The starting design is a nanobody that sits against adenosylhomocysteine nucleosidase from an Oscillospiraceae bacterium. Its structures and every outcome described here are computed, not measured.

Target sequence: MGIAGGIAKDLHTLDVVIGGEVFYHDYTPDTLLKKYYPFQNRYTCDKKLQGIASSVCRSTPEVAHFRIGNIASGDCFVEAKDTKDHIREDLDGVCCEMEGAAIGHTCYLNKVPFLIVRCISDLADEDAPMAYDEFEKKASILSNHVVEGILKAI

Starting nanobody: QVQLQESGGGLVQAGGSLRLSCAASGIALRGNEIAWYRQTPGKQRERIAIIPPDGKIEYVDSVKGRFTISRDDAKNTMYLQMNSLIPEDTAVYYCNLIREEDEIYNVFWGRGTQVTVSS

Computed backbone of the complex, before any changes:
């Protein structure tokens, strides 16, 4: 929870991504997601919560860089160049992780506003397993600080 | 390499005034968000004054009318004029700059300067 692989160019480990949309990158929309209500694979994070998260990132000393961007979710750790390039170039993803789209999907069905925030632990490339081993704990701690700040500001 | 350096802190009697300065190097103040924050031990940093790149100067209620944020683009320096100081203003004061570039926010902090207001 709270960490992701960097997809966009110019991301660094420990950067923070505030979710714009969350989406499934490894589903076939025409077979599963398009067949069942709500017939979509992308879900928009709440704009008010995005603004609160931006304010928290601005005031959190450990956050050196942040952005609002789209978060890809899938069932596998992304480390292959082809998968990374597809997410970035075809699907407009900034980072990738494994839970955000499912959360957004559930919240959409229940009409609950949601926000996904992630801290980058690796760059979703051939070096990702090594970067993840080095940065996973630091990224998790930072993402928790940001989430705690958001909860205090609601 | 970006560096923000605060100066002007120190010990002052209640009712007194201080002027904090923050010199920037490696980055221009012009066109960027600048702010002053303060922090007491065990608490989160609080933004007390801000000049947004394209918006109105804002202050938190606890300093309105007593503190003034300003900048001198020619000297690349921001300031915080602090009048009518009270002991509750005792804190470490930090200058802050945020550059937005292609929707990425890059956040820069100074090292902080201590302000102590004695009663």
């Amino acid at each position: 929870m709270g960490i992701a692989g960097g997809i966009a160019k110019d991301l660094h480990t420990l950067d923070v991504v505030i979710g714009g949309e969350v989406f499934y990158h490894d589903y076939t929309p025409d077979t599963l997601l398009k067949k069942y209500y709500p017939f979509q694979n992308r879900y928009t994070c709440d704009k008010k919560l995005q603004g609160i998260a931006s304010s928290v990132c601005r005031s959190t000393p450990e956050v050196a860089h942040f952005r609002i961007g789209n978060i890809a979710s899938g069932d596998c750790f992304v480390e292959a160049k082809d998968t990374k390039d597809h997410i970035r170039e075809d699907l407009d993803g900034v980072c990738c992780e494994m839970e955000g789209a499912a959360i957004g999907h559930t919240c959409y069905l229940n009409k609950v506003p949601f926000l996904i925030v992630r801290c980058i632990s690796d760059l979703a490339d051939e070096d990702a397993p090594m970067a993840y081993d080095e940065f996973e704990k630091k990224a998790s701690i930072l993402s928790n600080h940001v989430v705690e700040g958001i909860l205090k500001a609601i | 390499q970006v560096q923000l350096q605060e100066s002007g802190g120190g010990l002052v009697q209640a009712g007194g005034s201080l002027r904090l300065s923050c010199a920037a190097s490696g980055i221009a103040l012009r066109g960027n968000e600048i702010a002053w924050y303060r922090q007491t031990p065990g608490k989160q940093r609080e933004r007390i004054a801000i000049i947004p790149p394209d918006g109105k100067i804002e202050y938190v209620d606890s300093v309105k009318g007593r503190f003034t944020i300003s900048r001198d683009d020619a000297k690349n320096t921001m300031y915080l004029q602090m009048n009518s100081l009270i002991p509750e203003d005792t804190a470490v004061y930090y200058c802050n700059l945020i550059r937005e570039e292609d929707e990425i926010y890059n956040v820069f902090w100074g090292r902080g300067t201590q302000v102590t207001v004695s009663s």

Numbering runs sequentially along each chain and follows no antibody scheme. The binder's CDR3 loop lies alongside a target strand, with Y105 and V107 forming backbone hydrogen bonds to target F66 and A64. Nearby, binder I104 rests on target R67, and binder N106 hydrogen-bonds to target H65. On a target helix, R58 meets binder I98 and Y105 and forms a salt bridge with E33 of CDR1. The binder's framework residues Y37, R45 and W109 together cover target S59 and P61.

What happens if the first trial makes the swap Y105N? Computed binding goes down. Asparagine keeps the backbone pairing with target F66 but loses the ring's contact with target R58. A new salt bridge between binder E103 and target R67 does not compensate, which suggests that the ring's broad surface matters. The starting design remains the current lead.

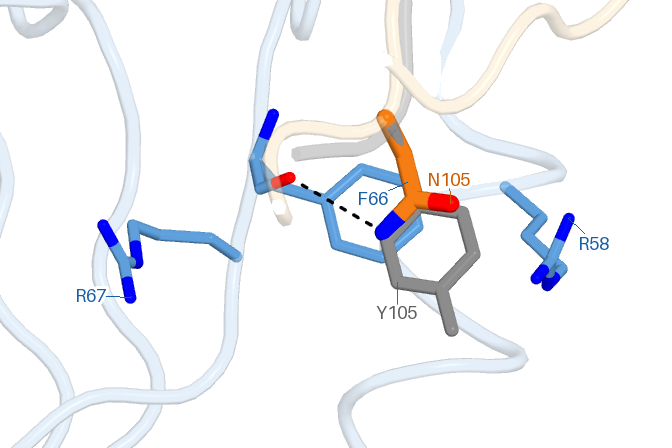
Y105N is shown with the old side chain in gray, the new one in orange, and target R58, F66 and R67 in blue. These views use one predicted model apiece and draw its polar contacts as dashes; the text follows the consensus of the predictions, so the two can differ.

How does E33K+N96S+Y105P fare? It underperforms badly in silico, with no reliable placement on the target. Lysine puts a positive charge where target R58 had an acidic partner, while proline removes both the aromatic ring and a backbone NH suited to strand pairing. Either could hurt, but neither is separated from N96S, at the fringe of the interface.

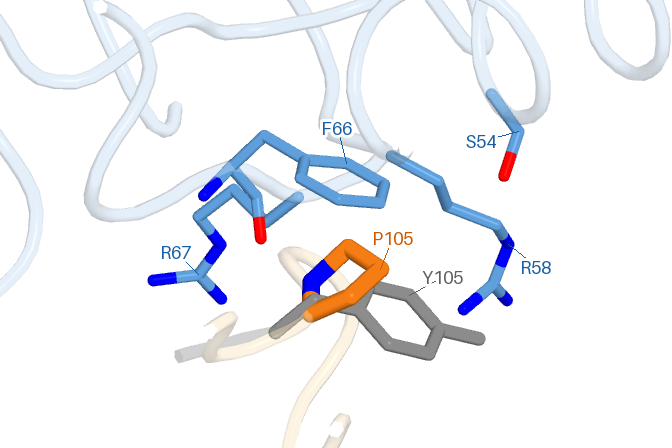
Y105P is laid onto the earlier pose beside target S54, R58, F66 and R67.

What about N96D+I98W+V107F? The predicted effect is strongly negative, and the pose becomes uncertain. In the current lead, I98 leans on target R58 and V107 on target A64 and F66. Large rings may crowd these places, though the new acid at binder position 96 could also contribute.

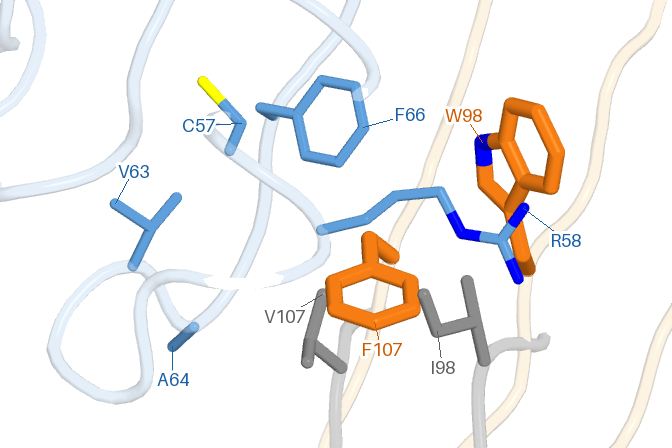
V107F and I98W appear with target C57, R58, V63, A64 and F66.

Where does E33P+Y105N+N106Q take the design? Computed binding goes far down, leaving no trustworthy pose. Y105N alone costs less, so the other swaps probably add damage. Proline cannot form the salt bridge to target R58, and the longer glutamine may misplace the hydrogen bond to target H65.

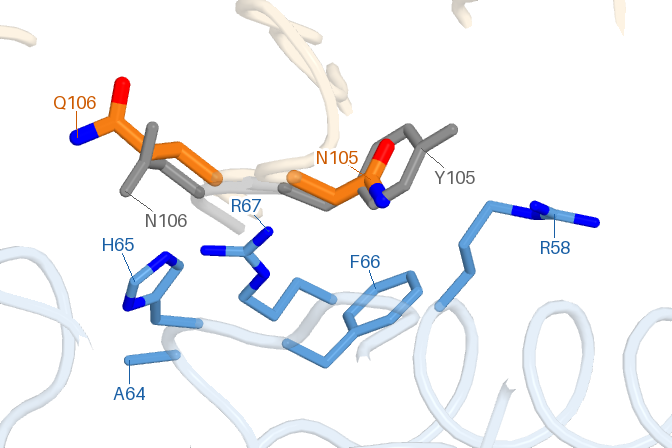
Y105N and N106Q are drawn near target R58, H65 and F66.

And if the trial is E103Q+N106D+V107F? It underperforms by a wide margin in silico, and its contacts cannot be read with confidence. Binder E103 only grazes the target, so suspicion falls more on the new charge beside target H65 and the added bulk beside target A64 and F66.

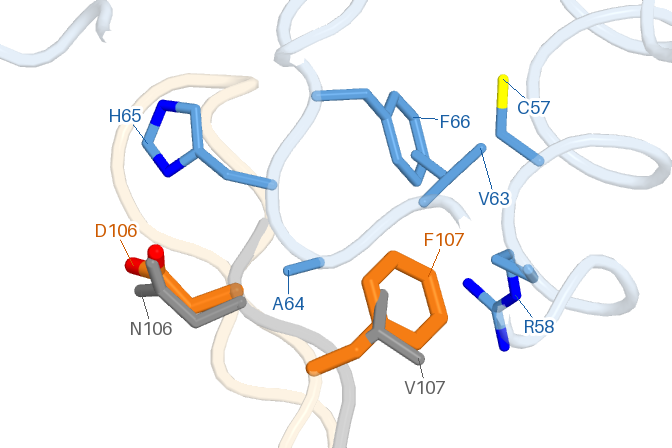
V107F and N106D are shown with target V63, A64, H65 and F66.

What does N106S do by itself? Computed binding goes up. Serine keeps the hydrogen bond to target H65 without pressing against that residue as asparagine does, and binder V107 loses its packing against target A64. A smaller polar side chain may let the paired backbones settle more comfortably. N106S enters the current lead.

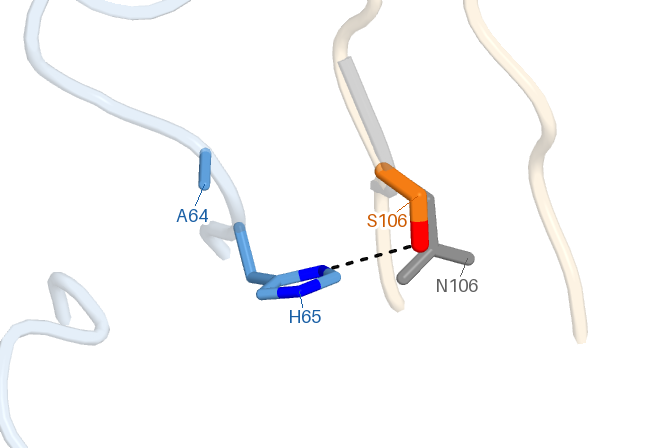
N106S sits beside target A64 and H65.

From there, what comes of R30Y+Y105K+S106N? The predicted effect is large and negative, with no dependable pose. S106N undoes the previous gain, while lysine replaces the ring beside target R58 with a charge likely to repel it. Binder R30, in CDR1, has no consistent target contact, so its part is unclear.

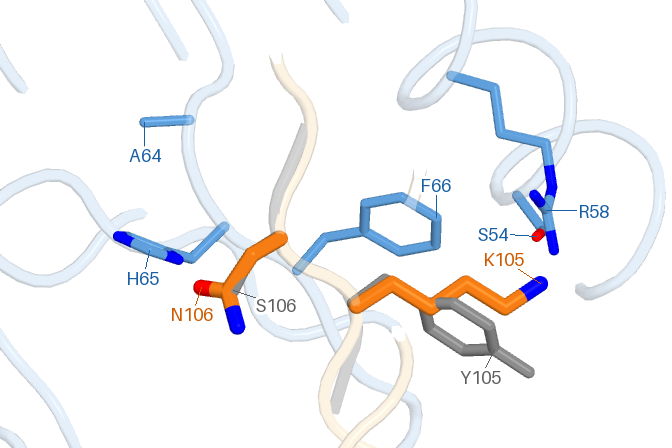
Y105K and S106N are overlaid on the earlier pose near target R58, H65 and F66.

How does E101R+E103G+Y105F compare? It outperforms the current lead in silico, and all three swaps carry forward. Phenylalanine preserves the contacts with target R58 and F66, so the tyrosine hydroxyl looks dispensable. Binder position 101 still has no steady partner, and position 103 still only brushes the target strand. These contacts do not explain the gain, and no single swap can claim it.

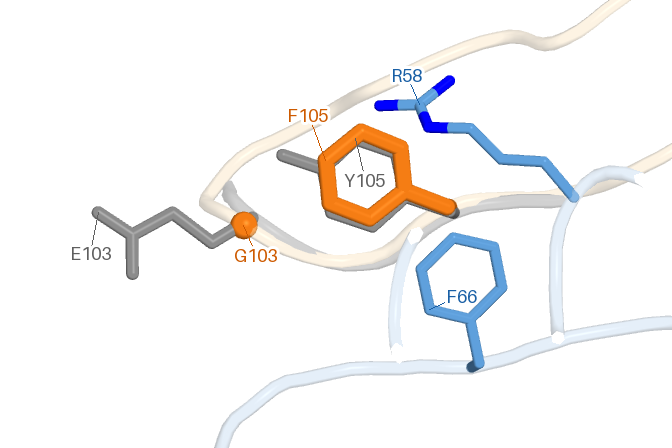
Y105F and E103G appear with target R58 and F66.

What follows from I98E+G103F+I104Y? Computed binding goes down sharply, and no convincing pose emerges. Glutamate replaces a hydrophobic contact with target R58, phenylalanine removes glycine's flexibility, and tyrosine enlarges the side chain against target R67. This trial cannot tell us which change is responsible.

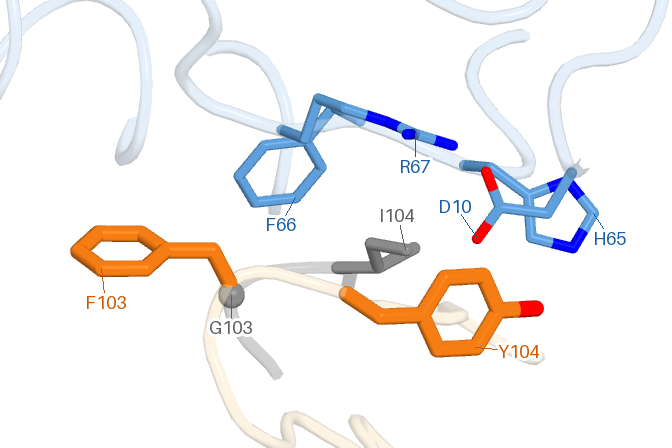
G103F and I104Y are placed on the earlier pose with target D10, H65, F66 and R67.

Does V107I make a difference? The predicted effect is neutral. Isoleucine retains the backbone bond to target A64 and the contact with target F66, and it also reaches target V63. There seems to be room for an extra carbon, but an added contact need not bring a benefit. The current lead keeps valine.

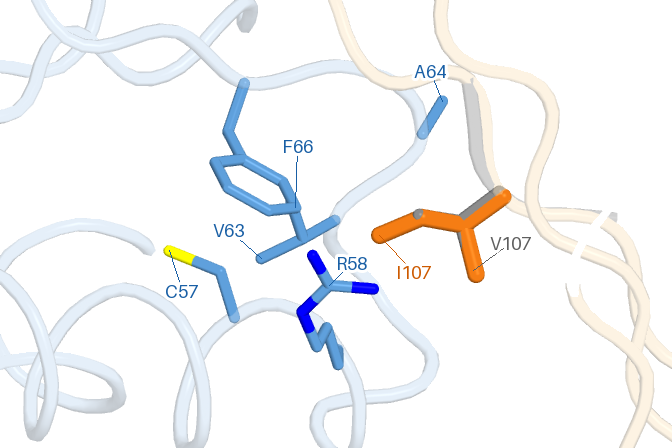
V107I is drawn among target C57, R58, V63, A64 and F66.

What should we expect of G103F+F105I+S106V? It underperforms heavily in silico. The binder adopts a different pose, in which F103 and I105 pair with the backbone of target V117 and L115, and V106 touches target C107 and V112. With its ring at 105 and its hydroxyl at 106 gone, this greasier loop may no longer favor the original strand.

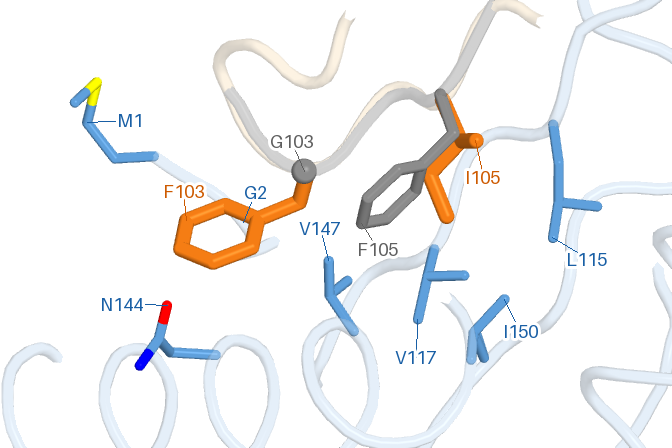
G103F and F105I are shown near target M1, L115, V117 and I150, with the old binder laid onto the new pose.

How about G103E+S106I+V107W? Computed binding goes down steeply, and the binder has no well-defined position. Glutamate at 103 is tolerated in earlier leads, which makes the other swaps likelier causes. Isoleucine offers target H65 no side-chain hydrogen bond, and tryptophan may be too large for valine's place against target F66.

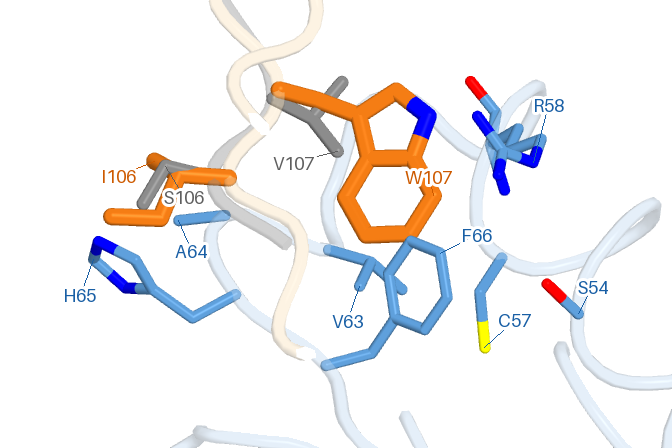
V107W and S106I are superimposed on the earlier pose near target R58, A64, H65 and F66.

What is the result of P52L+I98V+I104Y? The predicted effect is positive, and this variant becomes the current lead. Where isoleucine meets only target R67, Y104 also lies against target D10, L11, D15 and H65, hydrogen-bonding to D15 and the backbone of D10. Binder D102 gains a backbone hydrogen bond to target R67. Meanwhile, binder V98 only skims target R58, and L52 in CDR2, like the proline before it, makes no lasting contact.

A ring with a polar tip suits this partly charged patch, so tyrosine is a plausible source of the gain, although it is not tested alone. Notice that the same swap appears in I98E+G103F+I104Y with the opposite outcome, so its companions matter.

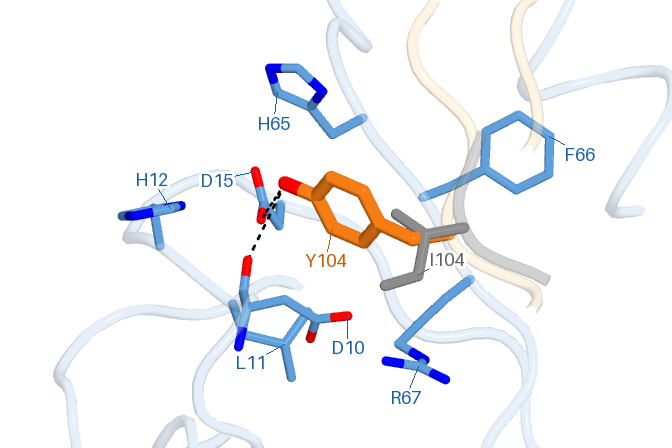
I104Y is shown among target D10, L11, D15, H65 and R67.

What happens with V98L+F105L+S106T? The variant underperforms severely in silico and yields no credible pose. Each swap looks conservative, yet leucine at 105 removes the flat ring against target R58 and F66, threonine adds a branch beside target H65, and leucine at 98 adds bulk near target R58. Together they may disturb a close fit.

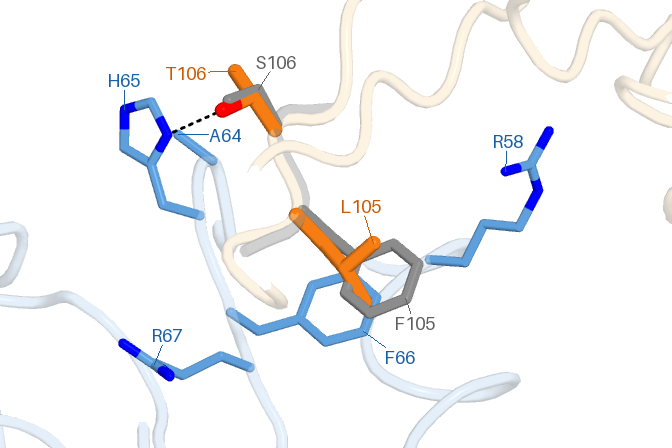
F105L and S106T appear near target R58, H65 and F66.

Which way does N96D+D102I+Y104F move things? Computed binding goes down a long way. F104 stays on the same patch, but lacking a hydroxyl it loses the hydrogen bonds to target D10 and D15, and its contact with target L11 goes too. I102 gives up the bond to target R67, while position 96 remains marginal. The lost polar contacts are a likely cause, though their shares are unknown.

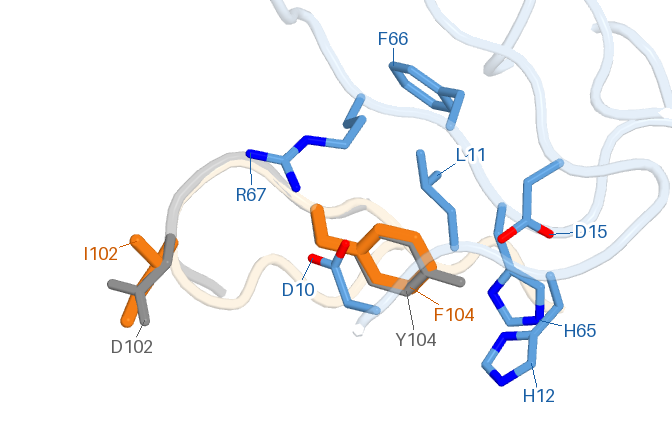
Y104F and D102I are drawn with target D10, L11, D15, H65 and R67.

And what of Y104S+F105L+S106N? Its predicted effect is strongly negative. S104 hydrogen-bonds to target D10 and H65 but covers much less surface than tyrosine. L105 holds on to target F66 while losing R58, and N106 makes only glancing contact where serine bonds to target H65. The new hydrogen bonds apparently cannot offset those combined losses.

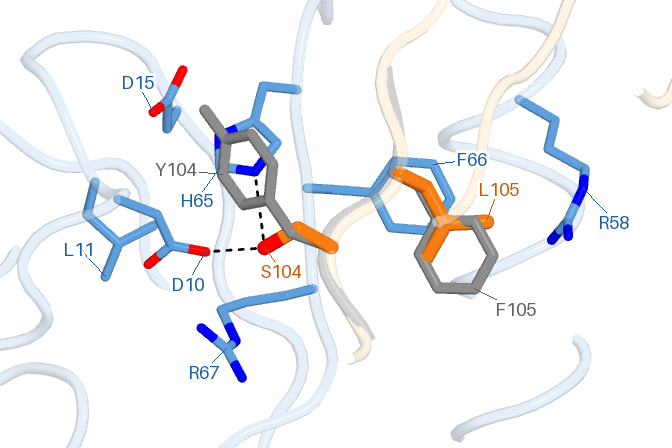
Y104S and F105L are shown near target D10, D15, R58, H65 and F66.

How does the design respond to Y104F+F105L+V107A? Computed binding goes down markedly. The backbone pairing survives, but F104 lacks the hydrogen bonds to target D10 and D15, L105 no longer reaches target R58, and A107 falls short of target F66. Binder D102 also loses its bond to target R67 and sits near the like-charged target D10. Strand pairing seems to need support from the side chains around it.

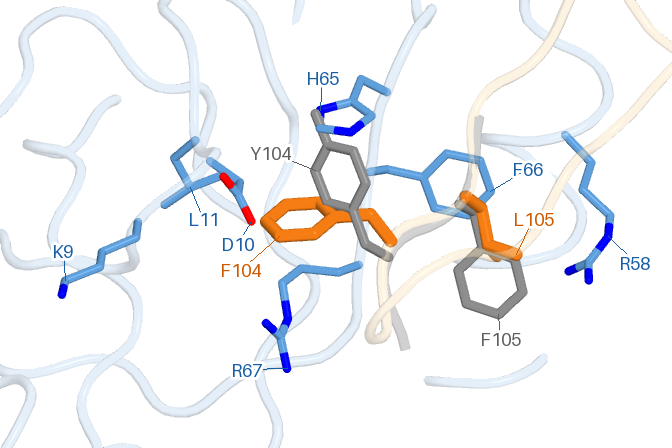
Y104F and F105L appear with target D10, L11, R58, F66 and R67.

The best design overall carries P52L+I98V+E101R+E103G+I104Y+Y105F+N106S. It far outperforms the starting nanobody in silico, and its interface is predicted with confidence.

Final nanobody: QVQLQESGGGLVQAGGSLRLSCAASGIALRGNEIAWYRQTPGKQRERIAIILPDGKIEYVDSVKGRFTISRDDAKNTMYLQMNSLIPEDTAVYYCNLVRERDGYFSVFWGRGTQVTVSS

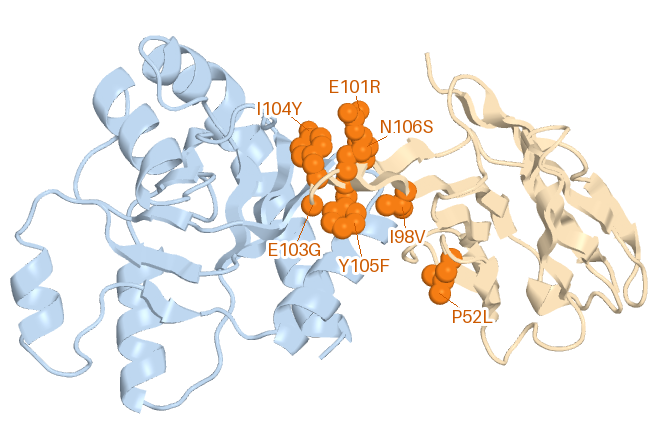
The final complex shows the target in pale blue, the binder in pale orange, and the side chains that differ from the start as orange spheres.

So what does this target want from a binder? The predictions favor a CDR3 whose positions 105 and 107 pair with the backbone of target F66 and A64. Along that stretch, they favor tyrosine at 104 to reach target D10 and D15, an aromatic ring at 105 to span target R58 and F66, a small polar serine at 106 for target H65, and valine or isoleucine at 107. Of the swaps retained, only N106S shows its benefit in isolation. The best design also has binder D102 bonded to target R67, binder E33 paired with target R58, and the framework resting on target S59 and P61.

The predictions disfavor losing the ring at binder position 105. With less certainty, because those swaps come in groups, they also argue against removing the hydroxyl or ring at 104, enlarging 106, putting alanine or an aromatic residue at 107, placing phenylalanine at 103, and giving up the acid at 33.